Mutating a minibinder against a MarR family regulator

The surface this binder covers is mostly helical, a stretch of hydrophobic side chains with charged residues along its edges. It belongs to a MarR family DNA-binding transcriptional regulator from Actinomycetes. The binder is a 67-residue minibinder that lays two helices against it.

Target sequence: MRDVDLDCLHLIVRNGPFSPSALAKAAGLPPATVTGVLDRLEKGGWIVRERDGADRRAIQVRIVPERGADVLRQFRGMITAVEDICGSYSPEQLEVIADFLRRTAEAGAGEAERLSR

Starting binder sequence: SKRRRKLTRTIILEIFKNQLNLLKILKKENEDSEDEELLESIEDLKDIPAFGLEMLEDLYDEEEDDD

This is the structural model for those sequences.
Amino acid sequence: MRDVDLDCLHLIVRNGPFSPSALAKAAGLPPATVTGVLDRLEKGGWIVRERDGADRRAIQVRIVPERGADVLRQFRGMITAVEDICGSYSPEQLEVIADFLRRTAEAGAGEAERLSR
Amino acid sequence: SKRRRKLTRTIILEIFKNQLNLLKILKKENEDSEDEELLESIEDLKDIPAFGLEMLEDLYDEEEDDD
């Protein structure tokens, strides 16, 4: 999923459903770019394009709700395990751990940015 | 406690950010590959933590506003 695809998916989750033209306006993207985004998101199972029964030209883009639930289900085990681990540390220790993880995330983001140039 | 809960949530979010950064590096290292299955697999792996991070940030922000 490209960064632009994720941005559009987020808009559809929060503010959908959208027509393709409404999504293009909301995202500030050209119509051809939106077409590519929707093709990739539909291939990934994140969205469907549905025709309005009353107006066959009216296409609505909506999230596939089960896809989001699958993502959360996949992470639930890890989240629960981390919560349990954190329960064995004091708040002061958790502050140190959080600071360390923040610093490693910043270093990793900096390396990813360097490679994208 | 609220402090512990907030710190634990921060830790979870930072773990996802670290995972996503590694997958972005992997994508960049392989972007010119002719192996379409590899490229698709990297994108699929990246999609999960990217979407999970966005959903968790939204959920955690909403809960903090309620407090």

The binder's first helix follows the target from Phe75 to Ser116, while its second covers the target's N-terminal region and the segment around Val71. All structures and outcomes are computed, not measured, with each effect drawn from a comparison of predicted interfaces. Every design is made from and compared with the reference, the best design so far, which is initially the starting sequence.

The first design, F16N/E29F, leaves predicted affinity about the same. Binder Phe16 rests against the target's Phe75 and Met78, and the smaller, polar Asn keeps only Phe75. Binder Ile12 picks up Met78, which may compensate. Position 29 makes no lasting contact as either Glu or Phe.

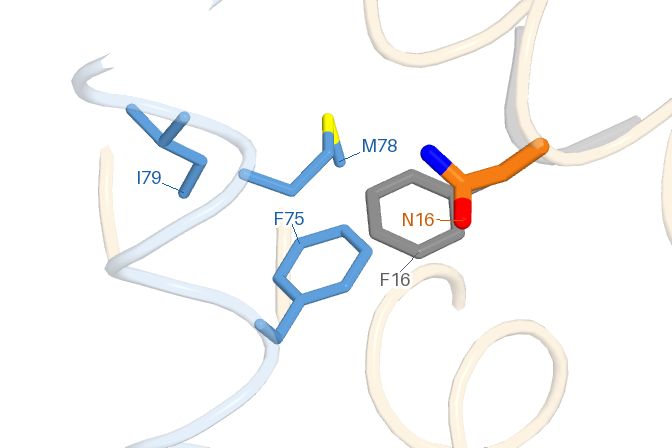
F16N beside target Phe75, Met78 and Ile79, with the old side chain in gray, the new one in orange and target residues in blue. These views use one predicted model apiece and draw its polar contacts as dashes; the discussion ignores those that don't recur across predictions.

N21I/D58Y comes out level in the prediction. Binder Asn21 hydrogen-bonds to the backbone of target Ala105; Ile cannot, but it still covers Ala105, Gly108 and Ala109. In the second helix, Tyr58 exchanges Asp's salt bridge with target Arg14 for contact with Val13. Nonpolar contact may be making up for the polar bonds lost.

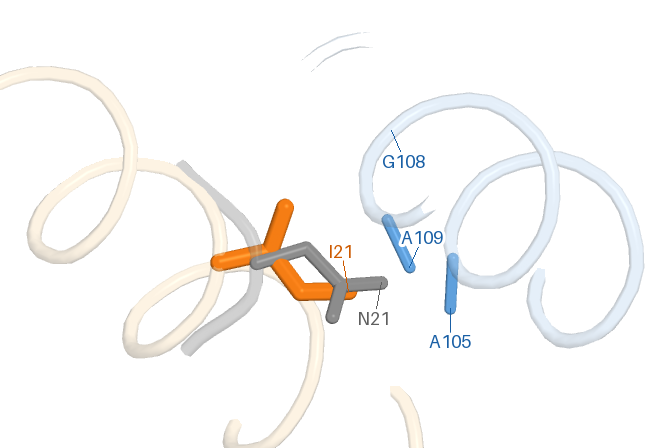
N21I with target Ala105, Gly108 and Ala109.

With R4T/E40W, predicted affinity holds steady. Binder Arg4 hydrogen-bonds to the backbone of target Cys86 and Tyr89, whereas the short Thr keeps just the contact with Leu94. Neither Glu40 nor Trp40 engages the target, so the added ring has nothing to bind.

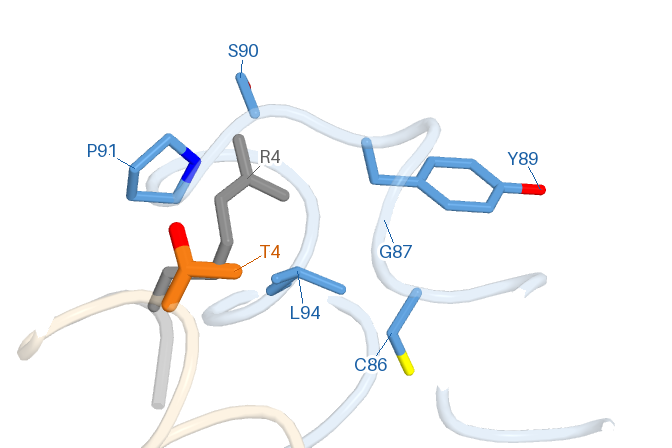
R4T with target Cys86, Tyr89 and Leu94.

I25N also makes no real difference to the prediction. Binder Ile25 lies against Glu111, Ala112 and Leu115 near the target's C-terminus. Asn loses Glu111 and retains the others, suggesting that this site does not demand a hydrophobic side chain.

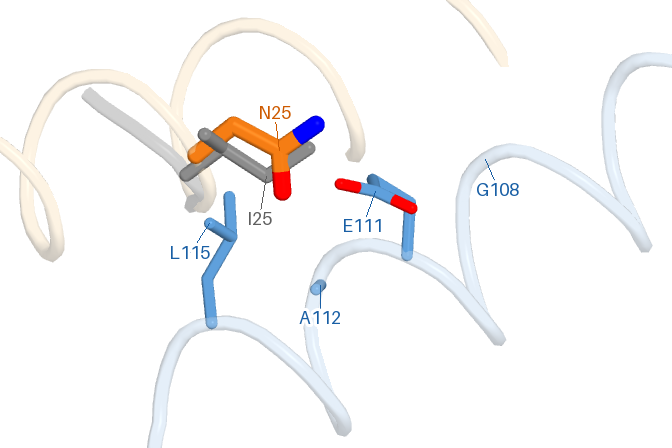
I25N with target Glu111, Ala112 and Leu115.

For N21L/D47W, predicted affinity is lower. Binder Leu21 gives up the hydrogen bond to target Ala105 and the contact with Gly108. Trp47 loses Asp's hydrogen bond to the backbone of target Met1 without finding another partner, and binder Glu43 lets go of Met1 too. Since Ile was tolerated at 21, the loosened hold on the target's N-terminus is a plausible cause, though the two mutations are not separated.

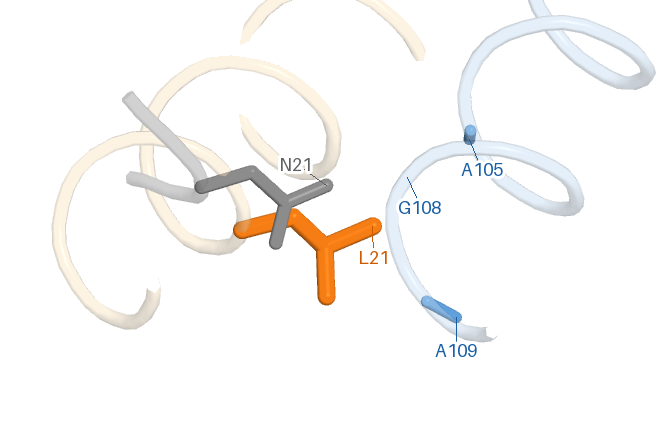
N21L with target Ala105, Gly108 and Ala109.

T8D/I25V comes out far behind in the prediction. Binder Thr8 sits against target Glu83 and Cys86, and Asp retains only Cys86. Val25 keeps the same partners as the harmless Asn25. Suspicion therefore falls on Asp8, whose negative charge could be repelled by Glu83 and costly to bury, but it is not tested alone.

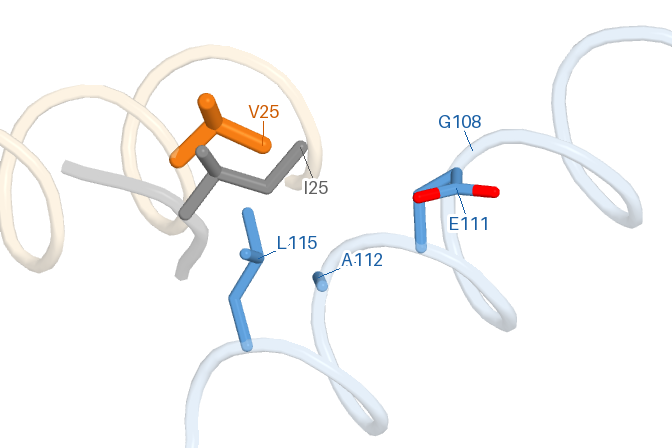
I25V with target Glu111, Ala112 and Leu115.

I48K raises predicted affinity and becomes the reference. Binder Ile48, in the second helix, leans on target Phe75, while Lys only grazes Trp46, Val71, Gln74 and Phe75. Elsewhere, binder Met55 gains target Val13 and Asp58 loses its salt bridge to Arg14. These contacts do not readily explain the gain, although a long, flexible side chain may let the helix settle differently.

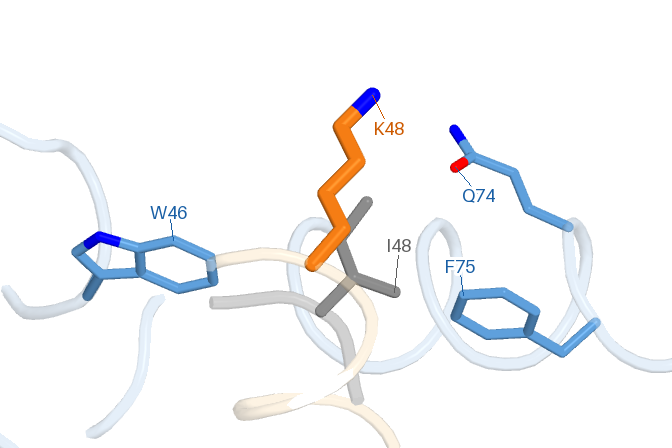
I48K with target Trp46, Gln74 and Phe75.

E29K/F51I comes out ahead in the prediction, and both mutations are carried forward. Binder Lys29 rests on target Leu115, which Glu only brushed. Phe51 in the reference touches the target's Leu9, Trp46, Ile63, Arg67, Gly68 and Val71; the smaller Ile keeps Leu9, Trp46 and Val71 and adds Met1. Binder Lys46 also forms a salt bridge with target Asp3, and Phe16 reaches Ile79. A compact side chain may seat the second helix better, but the credit belongs to the pair.

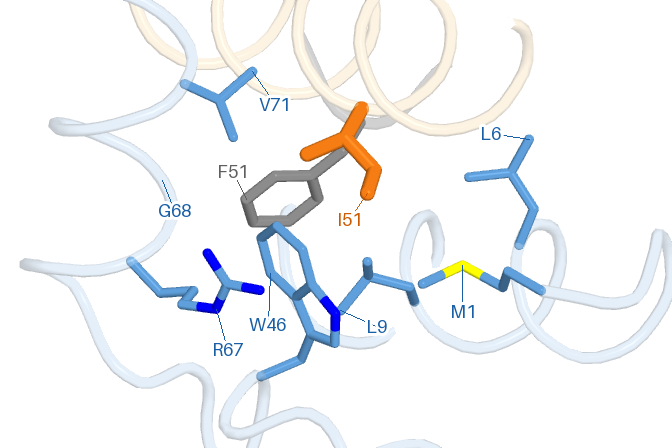
F51I with target Met1, Leu9, Trp46, Arg67, Gly68 and Val71.

R4T/D58H is on a par with this reference in the prediction. Binder Thr4 again forfeits the backbone hydrogen bonds to target Cys86 and Tyr89 and touches Leu94. His58 lies against target Val13 as Asp does, while binder Asp61 loses a salt bridge with Arg14. These polar links at the ends of the interface appear dispensable.

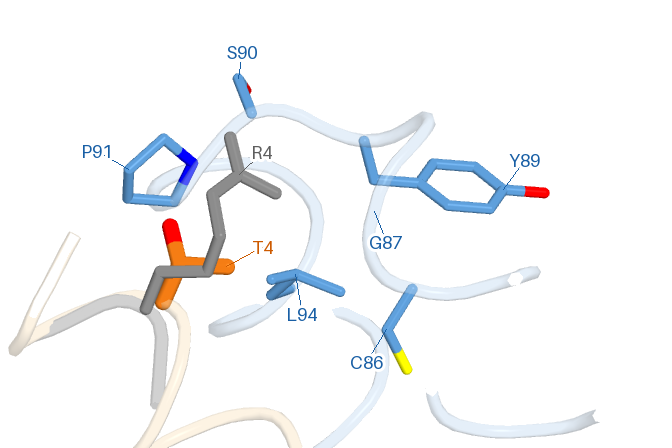
R4T with target Cys86, Tyr89 and Leu94.

Predicted affinity is essentially unchanged by T10V/I51V. Binder position 10 only skims target Ala98, as either Thr or Val. Shortening Ile51 to Val keeps target Met1 and Trp46 but gives up Leu9 and Val71, so this hydrophobic site apparently need not be filled completely.

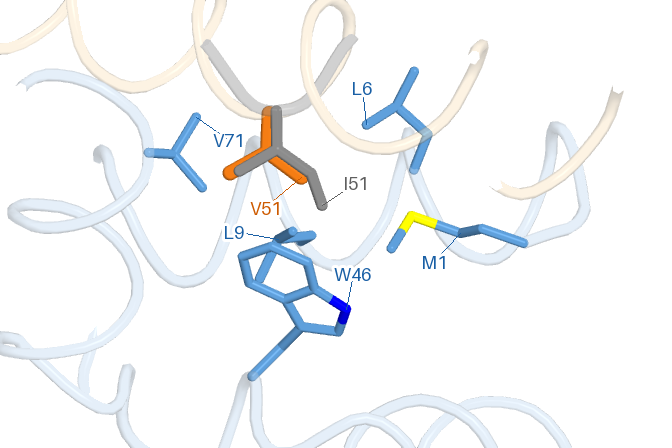
I51V with target Met1, Leu9, Trp46 and Val71.

M55L ties with the reference in the prediction. At this binder position, Met and Leu both nestle against target Val13, Gly68 and Leu72. The two are similar in size and hydrophobicity, and the patch seems to accept either shape.

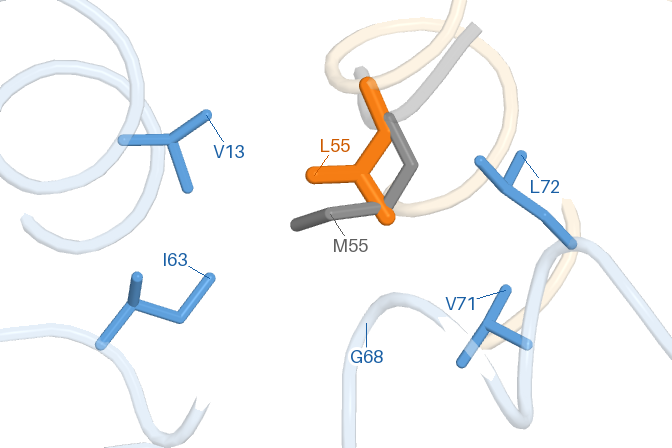
M55L with target Val13, Gly68 and Leu72.

L59I has no appreciable effect on predicted affinity. Binder Leu59 stays clear of the target, and Ile makes only glancing contact with Leu72. Binder Met55 gains target Ile63, but moving a branch point on the fringe of the interface seems to matter little.

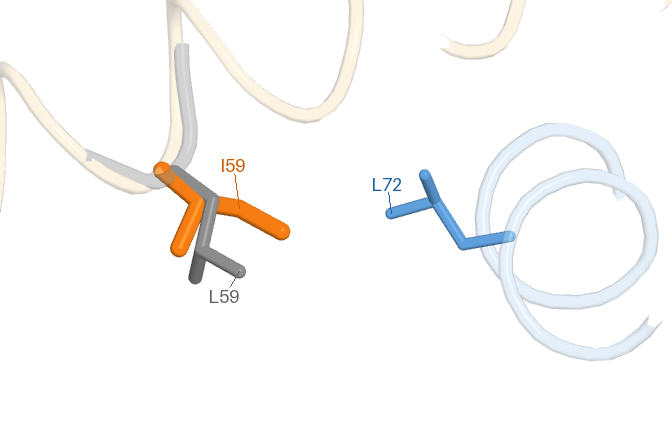
L59I with target Leu72.

L7W/N18R falls behind in the prediction. Binder Leu7 fits against target Pro91, Leu94 and Glu95, and the bulkier Trp trades Pro91 for Ala98. Binder Asn18 hydrogen-bonds to target Thr104 and the backbone of Leu101 and Ala105; Arg loses the bond to Ala105. Farther along, binder Asn21 loses Gly108, and Ile25 loses Glu111 and Leu115. The larger side chains may pry the first helix away, though either could be responsible.

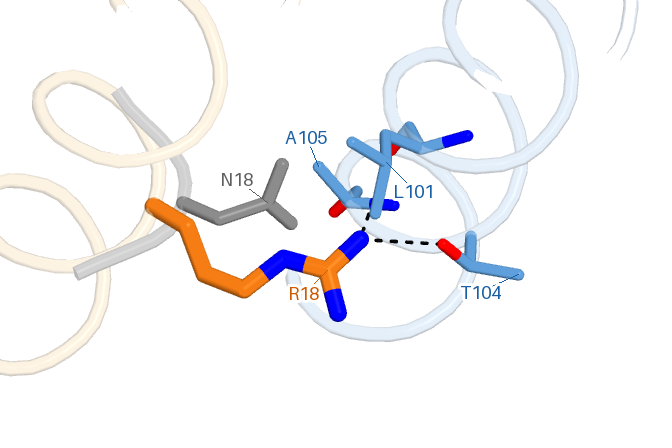
N18R with target Leu101, Thr104 and Ala105.

With E31K/E54I, predicted affinity is higher, and this design becomes the reference. Binder Glu54 hydrogen-bonds to target His10. Ile gives up that bond but lies against both His10 and Val13, and binder Ile51 gains Leu6. In the binder's loop, Lys31 lightly touches target Leu115, where Glu had no partner. A more continuous hydrophobic face on the second helix is a likely explanation, but the charge reversal at 31 may also contribute.

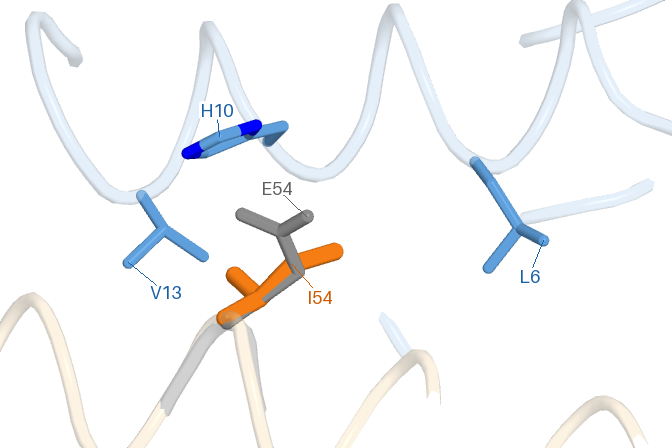
E54I with target Leu6, His10 and Val13.

Q19M neither raises nor lowers predicted affinity to any clear degree. Binder Gln19 just reaches target Met78, and Met makes firmer contact with it. The pairing is chemically sensible, yet an added hydrophobic contact does not always bring a gain.

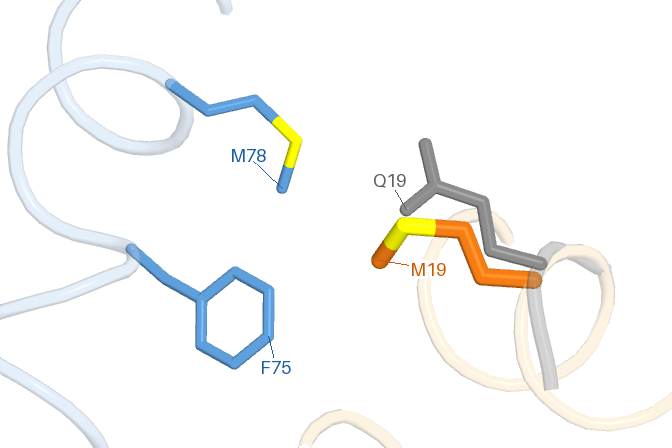
Q19M with target Phe75 and Met78.

G52L/D58H comes out even in the prediction. Binder Gly52 is only marginally in contact with target Val71 and Leu72, while Leu settles against both and against Phe75. His58 keeps the contact with target Val13. There is evidently room for a side chain at 52, with no clear reward for filling it.

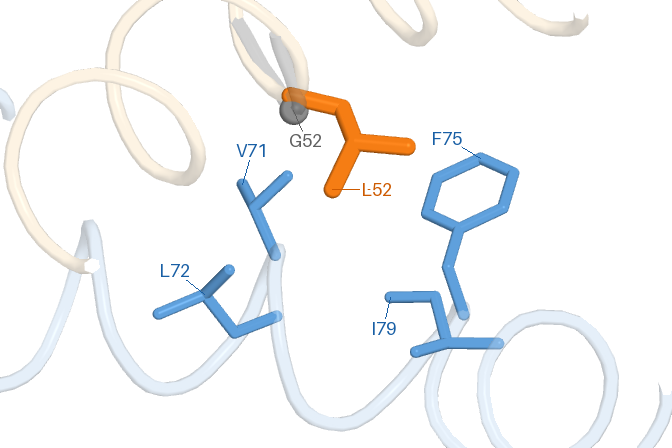
G52L with target Val71, Leu72 and Phe75.

D58H alone leaves predicted affinity where it was. Binder Asp58 and His58 both touch target Val13, and binder Glu43 now comes close to the like-charged target Asp3. The result suggests that position 58 does not need its negative charge, and that His was not masking a benefit from Leu52.

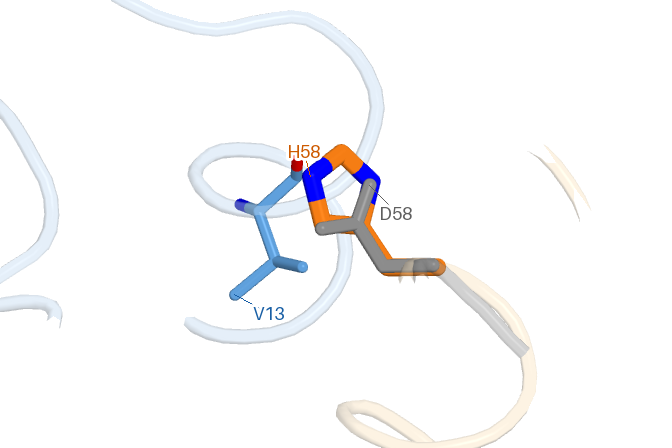
D58H with target Val13.

The prediction for K29I/P49V is much the same as for the reference. Binder Ile29 loses Lys's contact with target Leu115, while Val49 sits more firmly against Phe75 than Pro does, and Ile51 regains Leu9. Either these changes offset each other or none carries much weight.

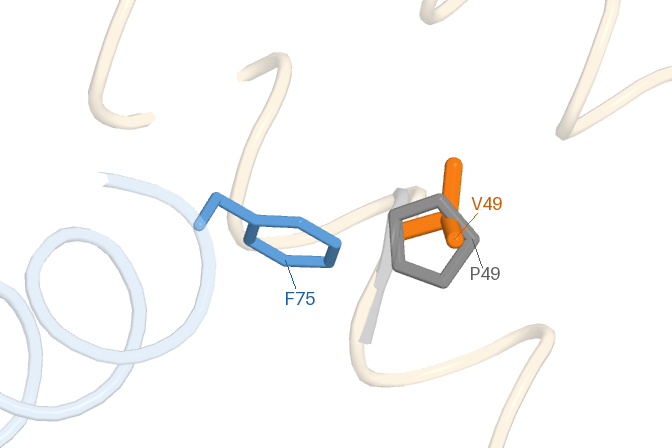
P49V with target Phe75.

I11V/D61E is about level in predicted affinity. Binder Ile11 is surrounded by target Cys86, Leu94, Ile97, Ala98 and Leu101. Val, shorter by a methyl group, loses Leu94 and Ile97 but holds the rest. Glu61 preserves Asp's salt bridge with target Arg14, so both mutations keep the basic chemistry of their sites.

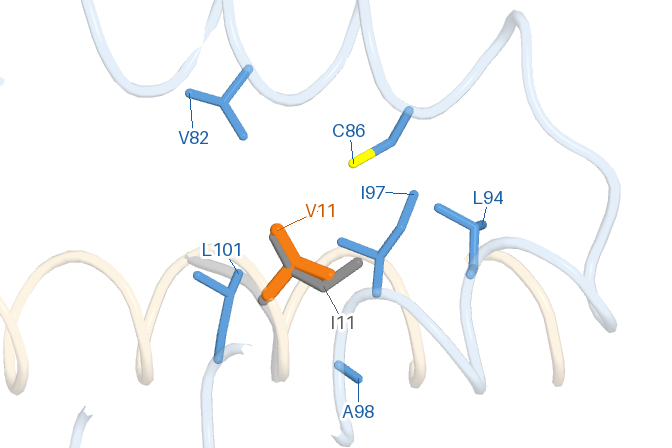
I11V with target Cys86, Leu94, Ile97, Ala98 and Leu101.

The best design overall is the reference established by E31K/E54I, which carries E29K/E31K/I48K/F51I/E54I. It comes out far ahead of the starting binder in the prediction, and its interface is modelled with confidence.

Final binder sequence: SKRRRKLTRTIILEIFKNQLNLLKILKKKNKDSEDEELLESIEDLKDKPAIGLIMLEDLYDEEEDDD

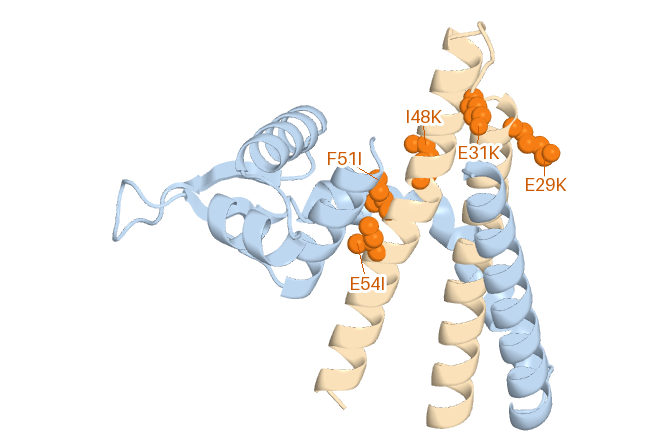
The final complex, with the target in pale blue, the binder in pale orange and side chains that differ from the start as orange spheres.

Against this target, the predictions favor two helices with hydrophobic faces of modest bulk. On the binder's first helix, Leu7, Ile11, Ile12, Ile15 and Phe16 cover the target's nonpolar surface from Phe75 to Leu101. Small, uncharged Thr8 sits beside target Glu83, and Asn18 supplies hydrogen bonds around Thr104. On the second helix, aliphatic side chains are favored at 51, 54 and 55, facing target Leu6, His10, Val13, Trp46, Val71 and Leu72, with Asp47 holding the backbone of Met1. Lys is favored over Ile at binder position 48, the only gain traced to a single mutation, and lysines at 29 and 31 accompany gains near target Leu115.

Binder positions 4, 25 and 58 look tolerant, and extra hydrophobic contact at 19, 49 or 52 brings no clear predicted benefit. The changes to avoid, each seen only as part of a pair, are a negative charge at binder position 8, bulky residues at 7 and 18, and Trp in place of Asp47.